Mutating a minibinder against a Leptospira histidine kinase

The target was a Leptospira histidine kinase, possibly a single domain of it: MNQKTPTIIGDYHTIPENLPADGQLRLIFQPIDMTTYWRRCGLTANFVAGFYSYCYEASETKANSLSTIINELLENASKFSKARDGEINVELKQYGNLLRIDVLNVASKTLRDSFELFVTKLLSENVEEMYFSTLETKEDGDTNSGLGLLMMLKDYSVRFGYSFTEIDADTHEIIVRAIINVEEI

The starting minibinder: KKLDEWEIDEDSILVEVTMPRSVAEAFFAWLREEVADYGFEIAEIERDPENPNLVTLRIREKD

Predicted starting complex, target first:
């Protein structure tokens, strides 16, 4: 009913909202179960990488980097999503050498609060130190979406912004905005 | 038609793409093979009559 003002963290407004994009893609699907979700993540990542390659004649290395980044963003969205609720929305816009990738998911309050705490920590601490500390405590087979965000910060120089919007008490929209310089991936 | 006019369902990925027509044919030929490798198909595809660079498509899981 009443939409709250979003909480904004990080590099969310680095690209002015009123700039026209050189190209764009939007993709929407529903989260269902983990097996179906991972297959859709793989397809989505390759779709976006293929789109970029055909539109902008990107190298195979850059397309592969982009596919990896999309997979990590979708893994994060899955971890912090209410099961079977809402939609996964991916939007890519190109602004010269910058790509802006937004991934929207719907979270419970508990998942939203957990993610907000984590990204606030990312902004206040040494990323390289945090990355290796997380590796030392990781268990075999443990998928940690926080590790994916740390890797993107460290290895691909991705900059992140975050938007948190309360829709109702236990329904929160999270947007993770990745800003990527294609010359650095 | 724009993506907001299409109905989402559990079996589908809805996509809206703005890309130059000069590369679109090759891209969609590639995409048909790629979705098939994942067990999907392009079930609907529609080019906007007023913006020929805008294409909307439904990628659906095959049975």
């Amino acid at each position: 009913m009443n939409q709250k003002t979003p909480t904004i963290i990080g590099d969310y407004h680095t690209i002015p909202e009123n700039l026209p994009a050189d190209g764009q893609l939007r993709l929407i699907f529903q989260p269902i179960d983990m097996t179906t979700y991972w297959r859709r993540c793989g397809l989505t990542a390759n779709f976006v990488a293929g789109f970029y390659s055909y539109c902008y004649e990107a190298s195979e290395t850059k397309a592969n980097s982009l596919s990896t980044i999309i997979n990590e963003l979708l893994e994060n969205a899955s971890k912090f999503s209410k099961a079977r609720d809402g939609e996964i929305n991916v939007e890519l816009k190109q602004y010269g050498n910058l790509l802006r990738i937004d991934v929207l998911n719907v979270a419970s309050k508990t998942l939203r609060d957990s993610f907000e705490l984590f990204v606030t920590k990312l902004l206040s601490e040494n990323v390289e130190e945090m990355y290796f500390s997380t590796l030392e405590t990781k268990e075999d087979g443990d998928t940690n979406s926080g590790l994916g965000l740390l890797m993107m910060l460290k290895d691909y120089s991705v900059r992140f912004g975050y938007s948190f919007t309360e829709i109702d008490a236990d329904t929160h929209e999270i947007i993770v905005r990745a800003i990527i310089n294609v010359e650095e991936i | 038609k724009k993506l907001d006019e299409w109905e989402i369902d559990e079996d589908s990925i809805l996509v809206e793409v703005t890309m130059p027509r000069s590369v679109a044919e090759a891209f969609f030929a590639w995409l048909r093979e790629e979705v098939a490798d994942y067990g999907f198909e392009i079930a609907e595809i529609e080019r906007d009559p007023e913006n020929p660079n805008l294409v909307t498509l439904r990628i659906r899981e095959k049975d």

All structures and binding outcomes described here were computed, not measured.

1. The first candidate combined p.Leu3Gly, p.Glu10Met and p.Glu61Tyr, and predicted binding was essentially unchanged. Gly3 gave up the leucine's packing on target Arg26 and Ile28, while Met10 lost backbone hydrogen bonds to target Gln30 and Arg40. Tyr61 traded salt bridges with target Arg39 and Arg40 for packing on Arg40 and a hydrogen bond to Thr44. The pose shifted, and binder Asp11 formed a salt bridge with target Arg40, so gains may have offset losses. The starting design remained the baseline.

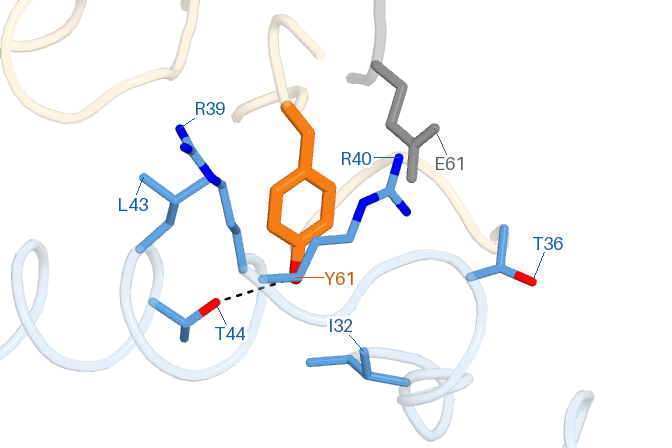
The p.Glu61Tyr mutation near target Arg39, Arg40 and Thr44, with the old side chain gray, the new one orange and target residues blue. Throughout, dashed lines are the polar contacts of just the one model drawn; a bond that most other predictions lack is treated as absent in the text.

2. With p.Phe40Tyr, in the binder's second strand, predicted binding was stronger. The ring still packed on target Arg39 and Leu43, and the tyrosine added a hydrogen bond to target Arg40. Tyrosine probably suited this spot because it offered a polar hydroxyl beside the arginines without sacrificing the aromatic surface against the leucine. This candidate became the baseline.

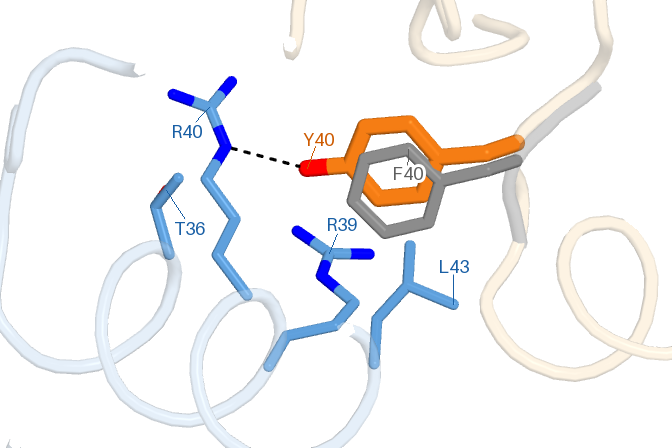
The p.Phe40Tyr mutation with target Thr36, Arg39, Arg40 and Leu43.

3. The helix mutation p.Leu31Met made no appreciable difference to predicted binding. Methionine packed on target Phe47 as leucine had, suggesting that either hydrophobic side chain could serve. Nearby contacts rearranged without net benefit, and the baseline was kept.

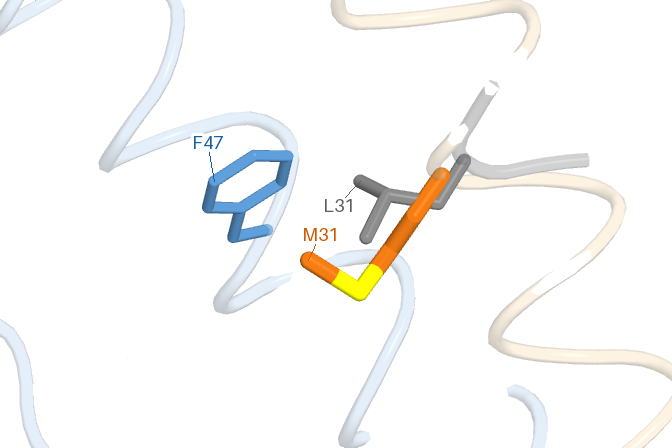
The p.Leu31Met mutation beside target Phe47.

4. Together, p.Val17His, p.Thr18Asn and p.Met19Tyr made predicted binding much weaker. At the end of the binder's first strand, Val17 had packed on target Leu25 and Phe51, which the more polar histidine only grazed. Asn18 still hydrogen bonded to the backbone of target Gln24, but the backbone-to-backbone pairing was gone. Tyr19 reached more target surface than methionine had, including Phe51 and Tyr56, yet the binder's N-terminal loop lost contact with target Arg26 and Ile28. Disturbed strand pairing and packing were plausible causes, though no single mutation could be blamed. The candidate was discarded.

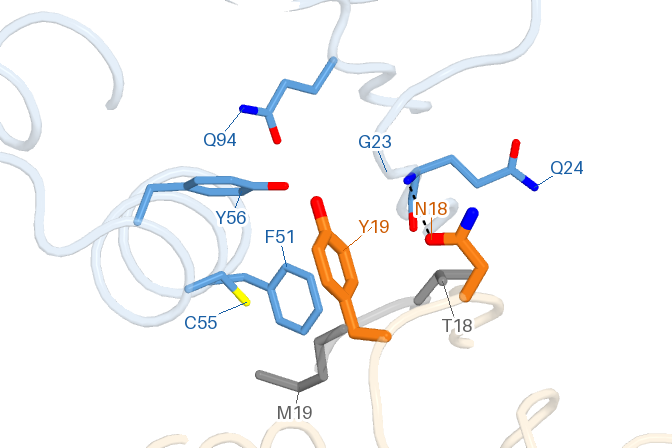
The p.Met19Tyr and p.Thr18Asn mutations among target Gly23, Gln24, Phe51, Cys55 and Tyr56.

5. For p.Leu3Met, p.Glu10Val and p.Leu14Lys, predicted binding was far weaker, and the binder could not be placed reliably. In the baseline, Leu3 had rested on target Arg26 and Ile28, Glu10 had contacted target Ile32 and Arg40, and Leu14 had paired its backbone with target Ile28. Without a trustworthy pose, the damaging change could not be identified. The baseline stood.

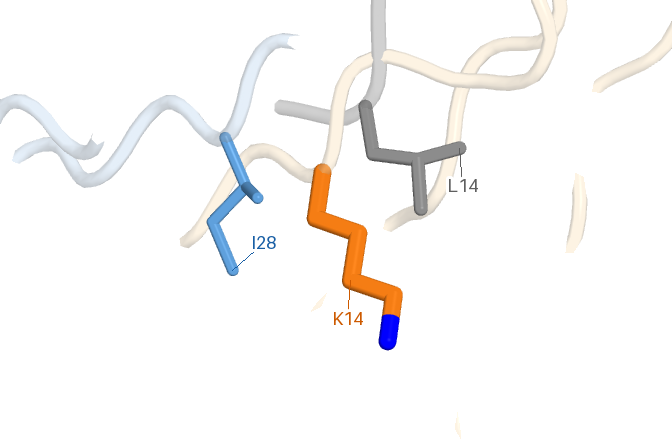
The p.Leu14Lys mutation next to target Ile28.

6. Predicted binding for the candidate carrying p.Ser12Thr, p.Arg21Val and p.Arg58Leu was weaker. Binder residue 12 only brushed the target, and residues 21 and 58 made no lasting contact before or after. Elsewhere, the salt bridge from binder Asp4 to target Arg26 disappeared, as did some packing on target Leu43 and Phe47. The effect was presumably indirect, and the mutations were dropped.

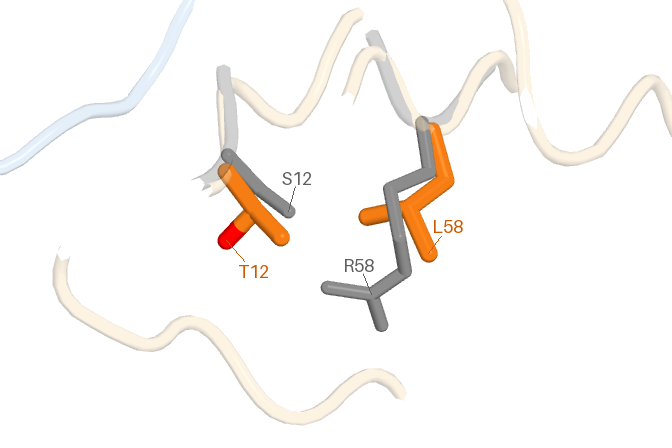
The p.Ser12Thr and p.Arg58Leu mutations, with no target residue near enough to be drawn.

7. Combining p.Glu16Gln, p.Arg21Pro and p.Trp30Phe also gave weaker predicted binding. Gln16 kept the backbone pairing with target Arg26, Pro21 had no stable target contact, and Phe30 lay on target Gly50 and Tyr54 like the tryptophan it replaced. A smaller ring, or the loss of a negative charge near the arginine, might have mattered, but the contacts at these sites did not explain the result. None of the mutations was retained.

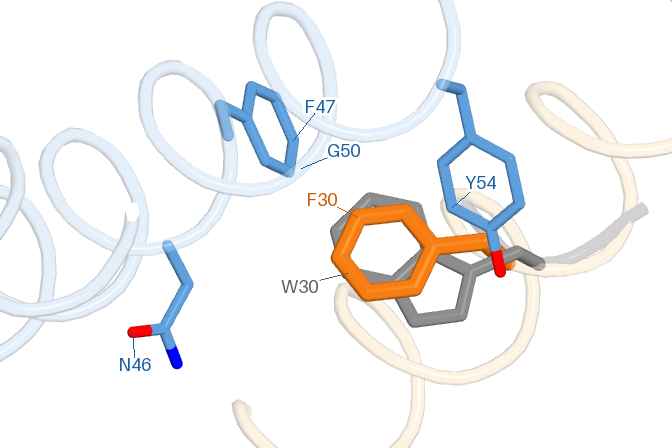
The p.Trp30Phe mutation with target Asn46, Phe47, Gly50 and Tyr54.

8. The mutations p.Leu14Tyr, p.Ala26Trp and p.Tyr40Asn weakened predicted binding greatly. Tyr14 preserved the backbone pairing with target Ile28. In the binder's helix, however, Trp26 lost the packing that alanine had made on target Tyr54, perhaps for lack of room. The short Asn40 still touched target Leu43 but no longer packed on Arg39 or hydrogen bonded to Arg40. Either loss could have contributed, and the baseline was unchanged.

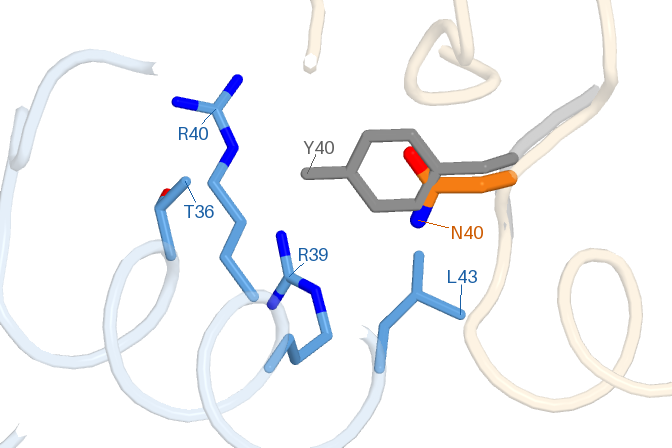
The p.Tyr40Asn mutation with target Thr36, Arg39, Arg40 and Leu43.

9. A candidate with p.Val15Ala, p.Leu31Ile and p.Arg47Gln showed stronger predicted binding. Ala15, in the first strand, still packed on target Leu27 and Phe47, and Ile31 kept the helix's contact with Phe47. Binder residue 47 made no persistent target contact in either form. New packing appeared between binder Val17 and target Phe47, and between binder Met19 and target Phe51, suggesting a snugger hydrophobic fit, although this comparison could not apportion the credit. All three mutations entered the baseline.

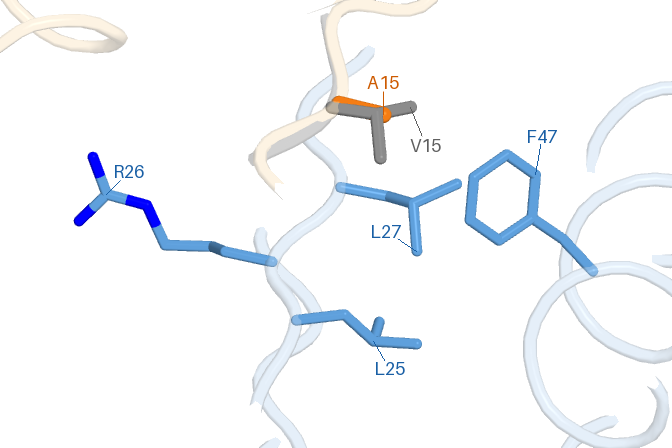
The p.Val15Ala mutation with target Leu25, Arg26, Leu27 and Phe47.

10. Introducing p.Ser12Ala, p.Leu14Ile and p.Leu57Ile left predicted binding weaker. Ala12 skimmed the target as serine had, Ile14 still paired with target Ile28, and Ile57, in the third strand, still packed on target Phe47. Isoleucine branches closer to the backbone than leucine and can pack differently, but the unchanged contacts offered no explanation. The candidate was set aside.

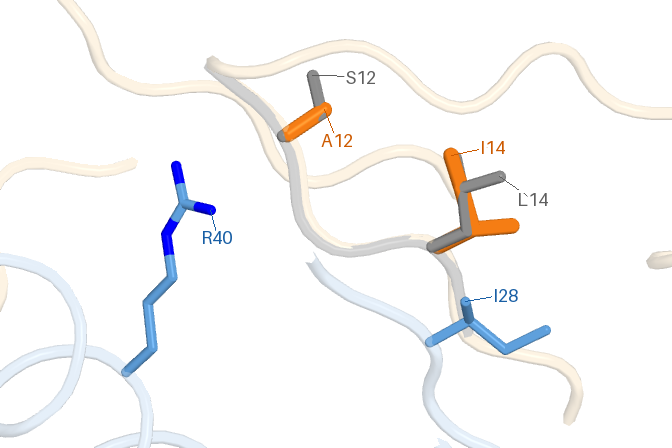
The p.Leu14Ile and p.Ser12Ala mutations near target Ile28 and Arg40.

11. On its own, p.Val35Ala made predicted binding much weaker, and no dependable pose emerged. Val35, in the binder's helix, had packed on target Leu43. Alanine was probably too short to fill that space, and may also have loosened the binder's own core. Valine was kept.

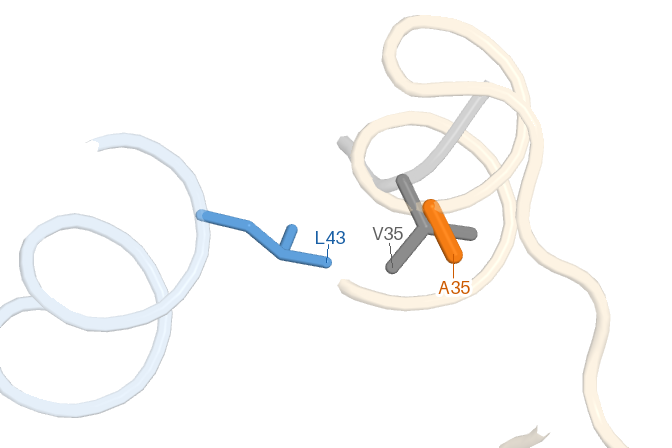
The p.Val35Ala mutation beside target Leu43.

12. Predicted binding was weaker after the reversion p.Ala15Val. Valine touched target Leu27 and Phe47 just as alanine had, but binder Val17 and Phe27 lost their packing on Phe47, while binder Trp30 and Val35 gained contact with it. The extra bulk apparently forced a less favorable arrangement around that ring. This comparison isolated position 15 and supported alanine as a contributor to the gain in candidate 9. Ala15 stayed in the baseline.

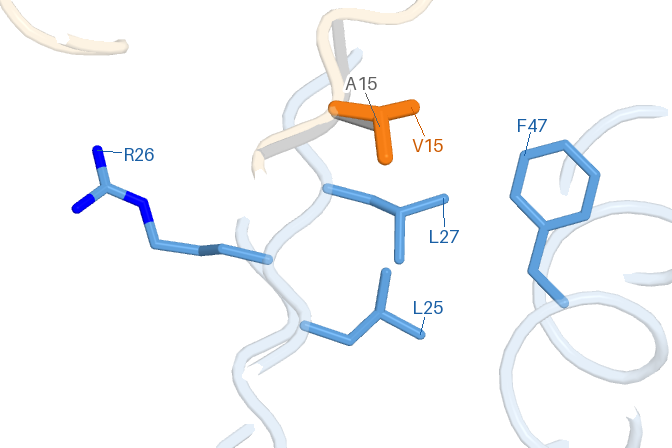
The p.Ala15Val mutation with target Leu25, Arg26, Leu27 and Phe47.

13. With p.Glu10Tyr, p.Ile13Gln and p.Ala15Phe, predicted binding became far weaker, and the binder's placement was uncertain. Glu10 had packed on target Ile32, and Ile13 had nestled among target Leu27, Phe29, Arg40 and Leu43, a largely nonpolar site likely to disfavor glutamine. Phenylalanine also added bulk at position 15, where even valine had been unfavorable. These explanations could not be separated, and the candidate was rejected.

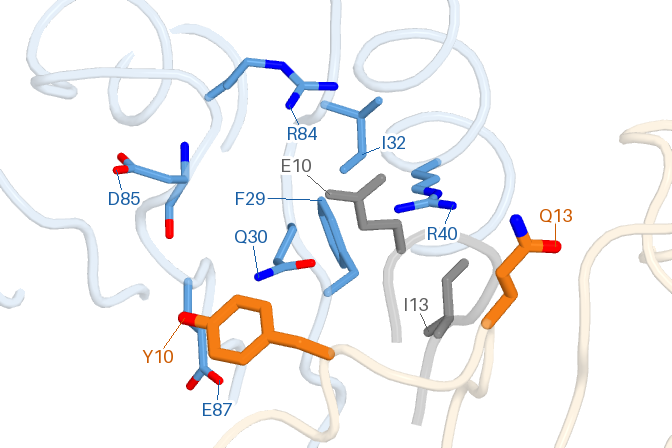
The p.Glu10Tyr and p.Ile13Gln mutations, overlaid on the baseline pose, near target Phe29, Gln30, Ile32 and Arg40.

14. The loop mutation p.Asn53Arg left predicted binding about level. Asparagine had made no regular target contact, whereas the longer arginine hydrogen bonded to the backbone of target Asp22. Such a peripheral bond competes with water and may have been worth little. The mutation was not adopted.

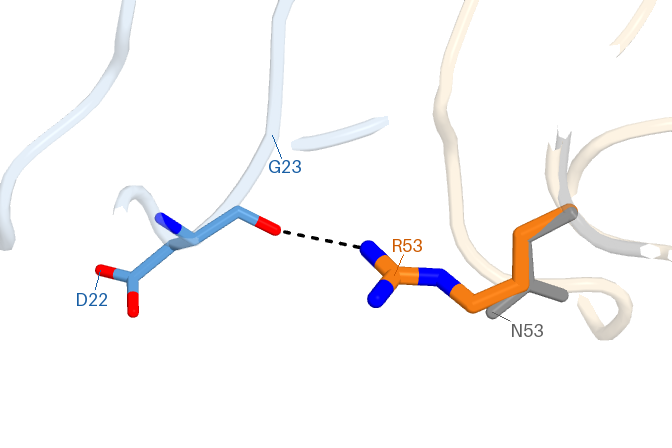
The p.Asn53Arg mutation near target Asp22 and Gly23.

15. After p.Ile59Val, in the third strand, predicted binding was much the same. The shorter valine no longer packed on target Phe47, so that contact appeared dispensable, perhaps because other binder residues still surrounded the ring. The baseline retained isoleucine.

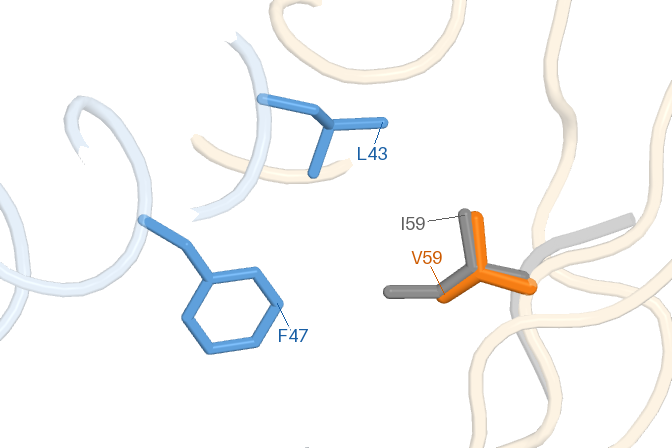
The p.Ile59Val mutation near target Leu43 and Phe47.

16. The helix mutation p.Phe27Tyr produced much weaker predicted binding. Phenylalanine had packed against target Phe47, Gly50, Phe51 and Tyr54, whereas tyrosine kept only Tyr54. The pose moved and the strand pairing slipped, with binder Leu14 now bonding to target Gln30 and binder Glu16 to target Ile28. The same added hydroxyl had found a polar partner at binder position 40, but here it probably met a tight, nonpolar pocket. Phenylalanine was kept.

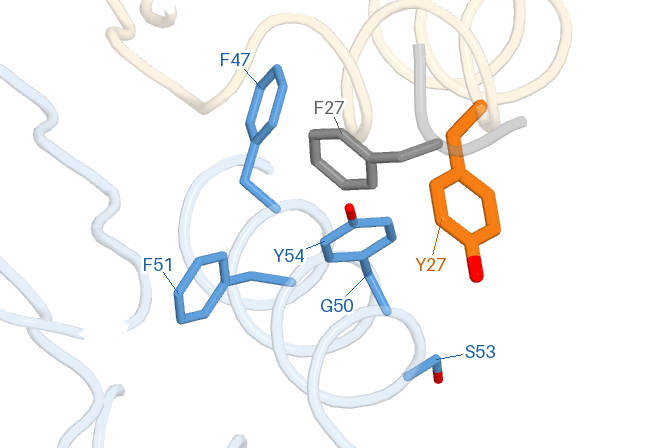
The p.Phe27Tyr mutation with target Phe47, Gly50, Phe51, Ser53 and Tyr54.

17. Predicted binding was little affected by p.Ile13Leu. Leucine lost contact with target Leu27 but still packed on Phe29, Arg40 and Leu43, so a hydrophobic side chain of similar size seemed sufficient in this first-strand position. The baseline was not replaced.

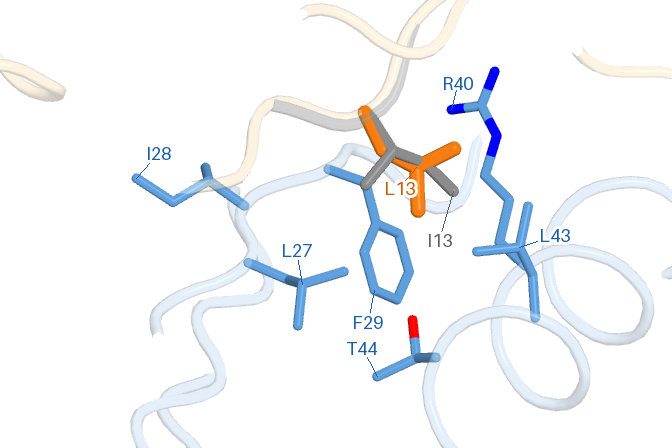
The p.Ile13Leu mutation among target Leu27, Phe29, Arg40 and Leu43.

18. The loop mutation p.Glu10Gln brought no clear change in predicted binding. Glutamine preserved the packing on target Ile32 and the backbone hydrogen bond to target Arg40. Neither interaction needs a negatively charged side chain, which probably explained the tolerance. Glu10 remained in the baseline.

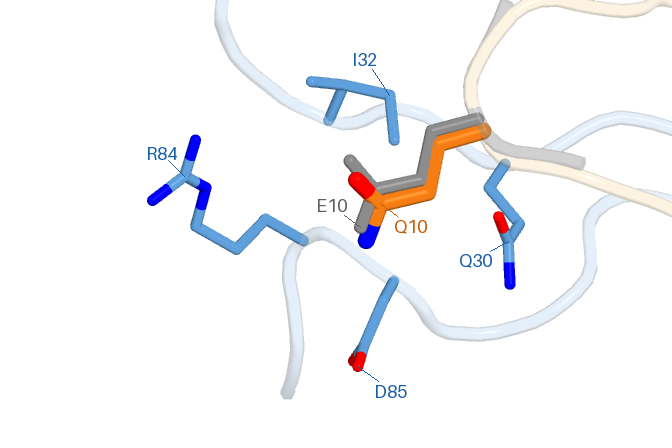
The p.Glu10Gln mutation near target Gln30, Ile32, Arg84 and Asp85.

The best design overall was candidate 9, which carried p.Val15Ala, p.Leu31Ile, p.Phe40Tyr and p.Arg47Gln. Its interface was modelled with confidence, and its predicted binding was much stronger than that of the starting design.

Its sequence: KKLDEWEIDEDSILAEVTMPRSVAEAFFAWIREEVADYGYEIAEIEQDPENPNLVTLRIREKD

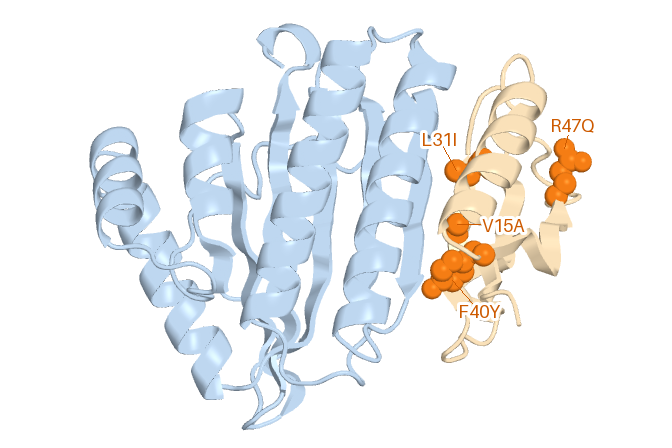
The whole final complex, with the target pale blue, the binder pale orange and side chains that differ from the start as orange spheres.

For this target, the predictions favored a binder strand whose residues 14, 16 and 18 paired through their backbones with target Ile28, Arg26 and Gln24, alongside hydrophobic cover for the target helix bearing Leu43, Phe47, Phe51 and Tyr54. On the binder, that meant isoleucine or leucine at 13, a small alanine at 15, phenylalanine at 27, an aliphatic side chain at 31 and valine at 35. Binder Val17, Met19, Ala26 and Trp30 also lined this surface, although their individual importance was not isolated. Beside target Arg39 and Arg40, tyrosine at binder position 40 was preferred, supplying both packing and a hydrogen bond. The charge at binder position 10, the contact from 59 and an extra hydrogen bond from 53 mattered little. The predictions argued against added bulk at 15, a hydroxyl on the ring at 27, a shorter side chain at 35 and combinations that disturbed the strand pairing.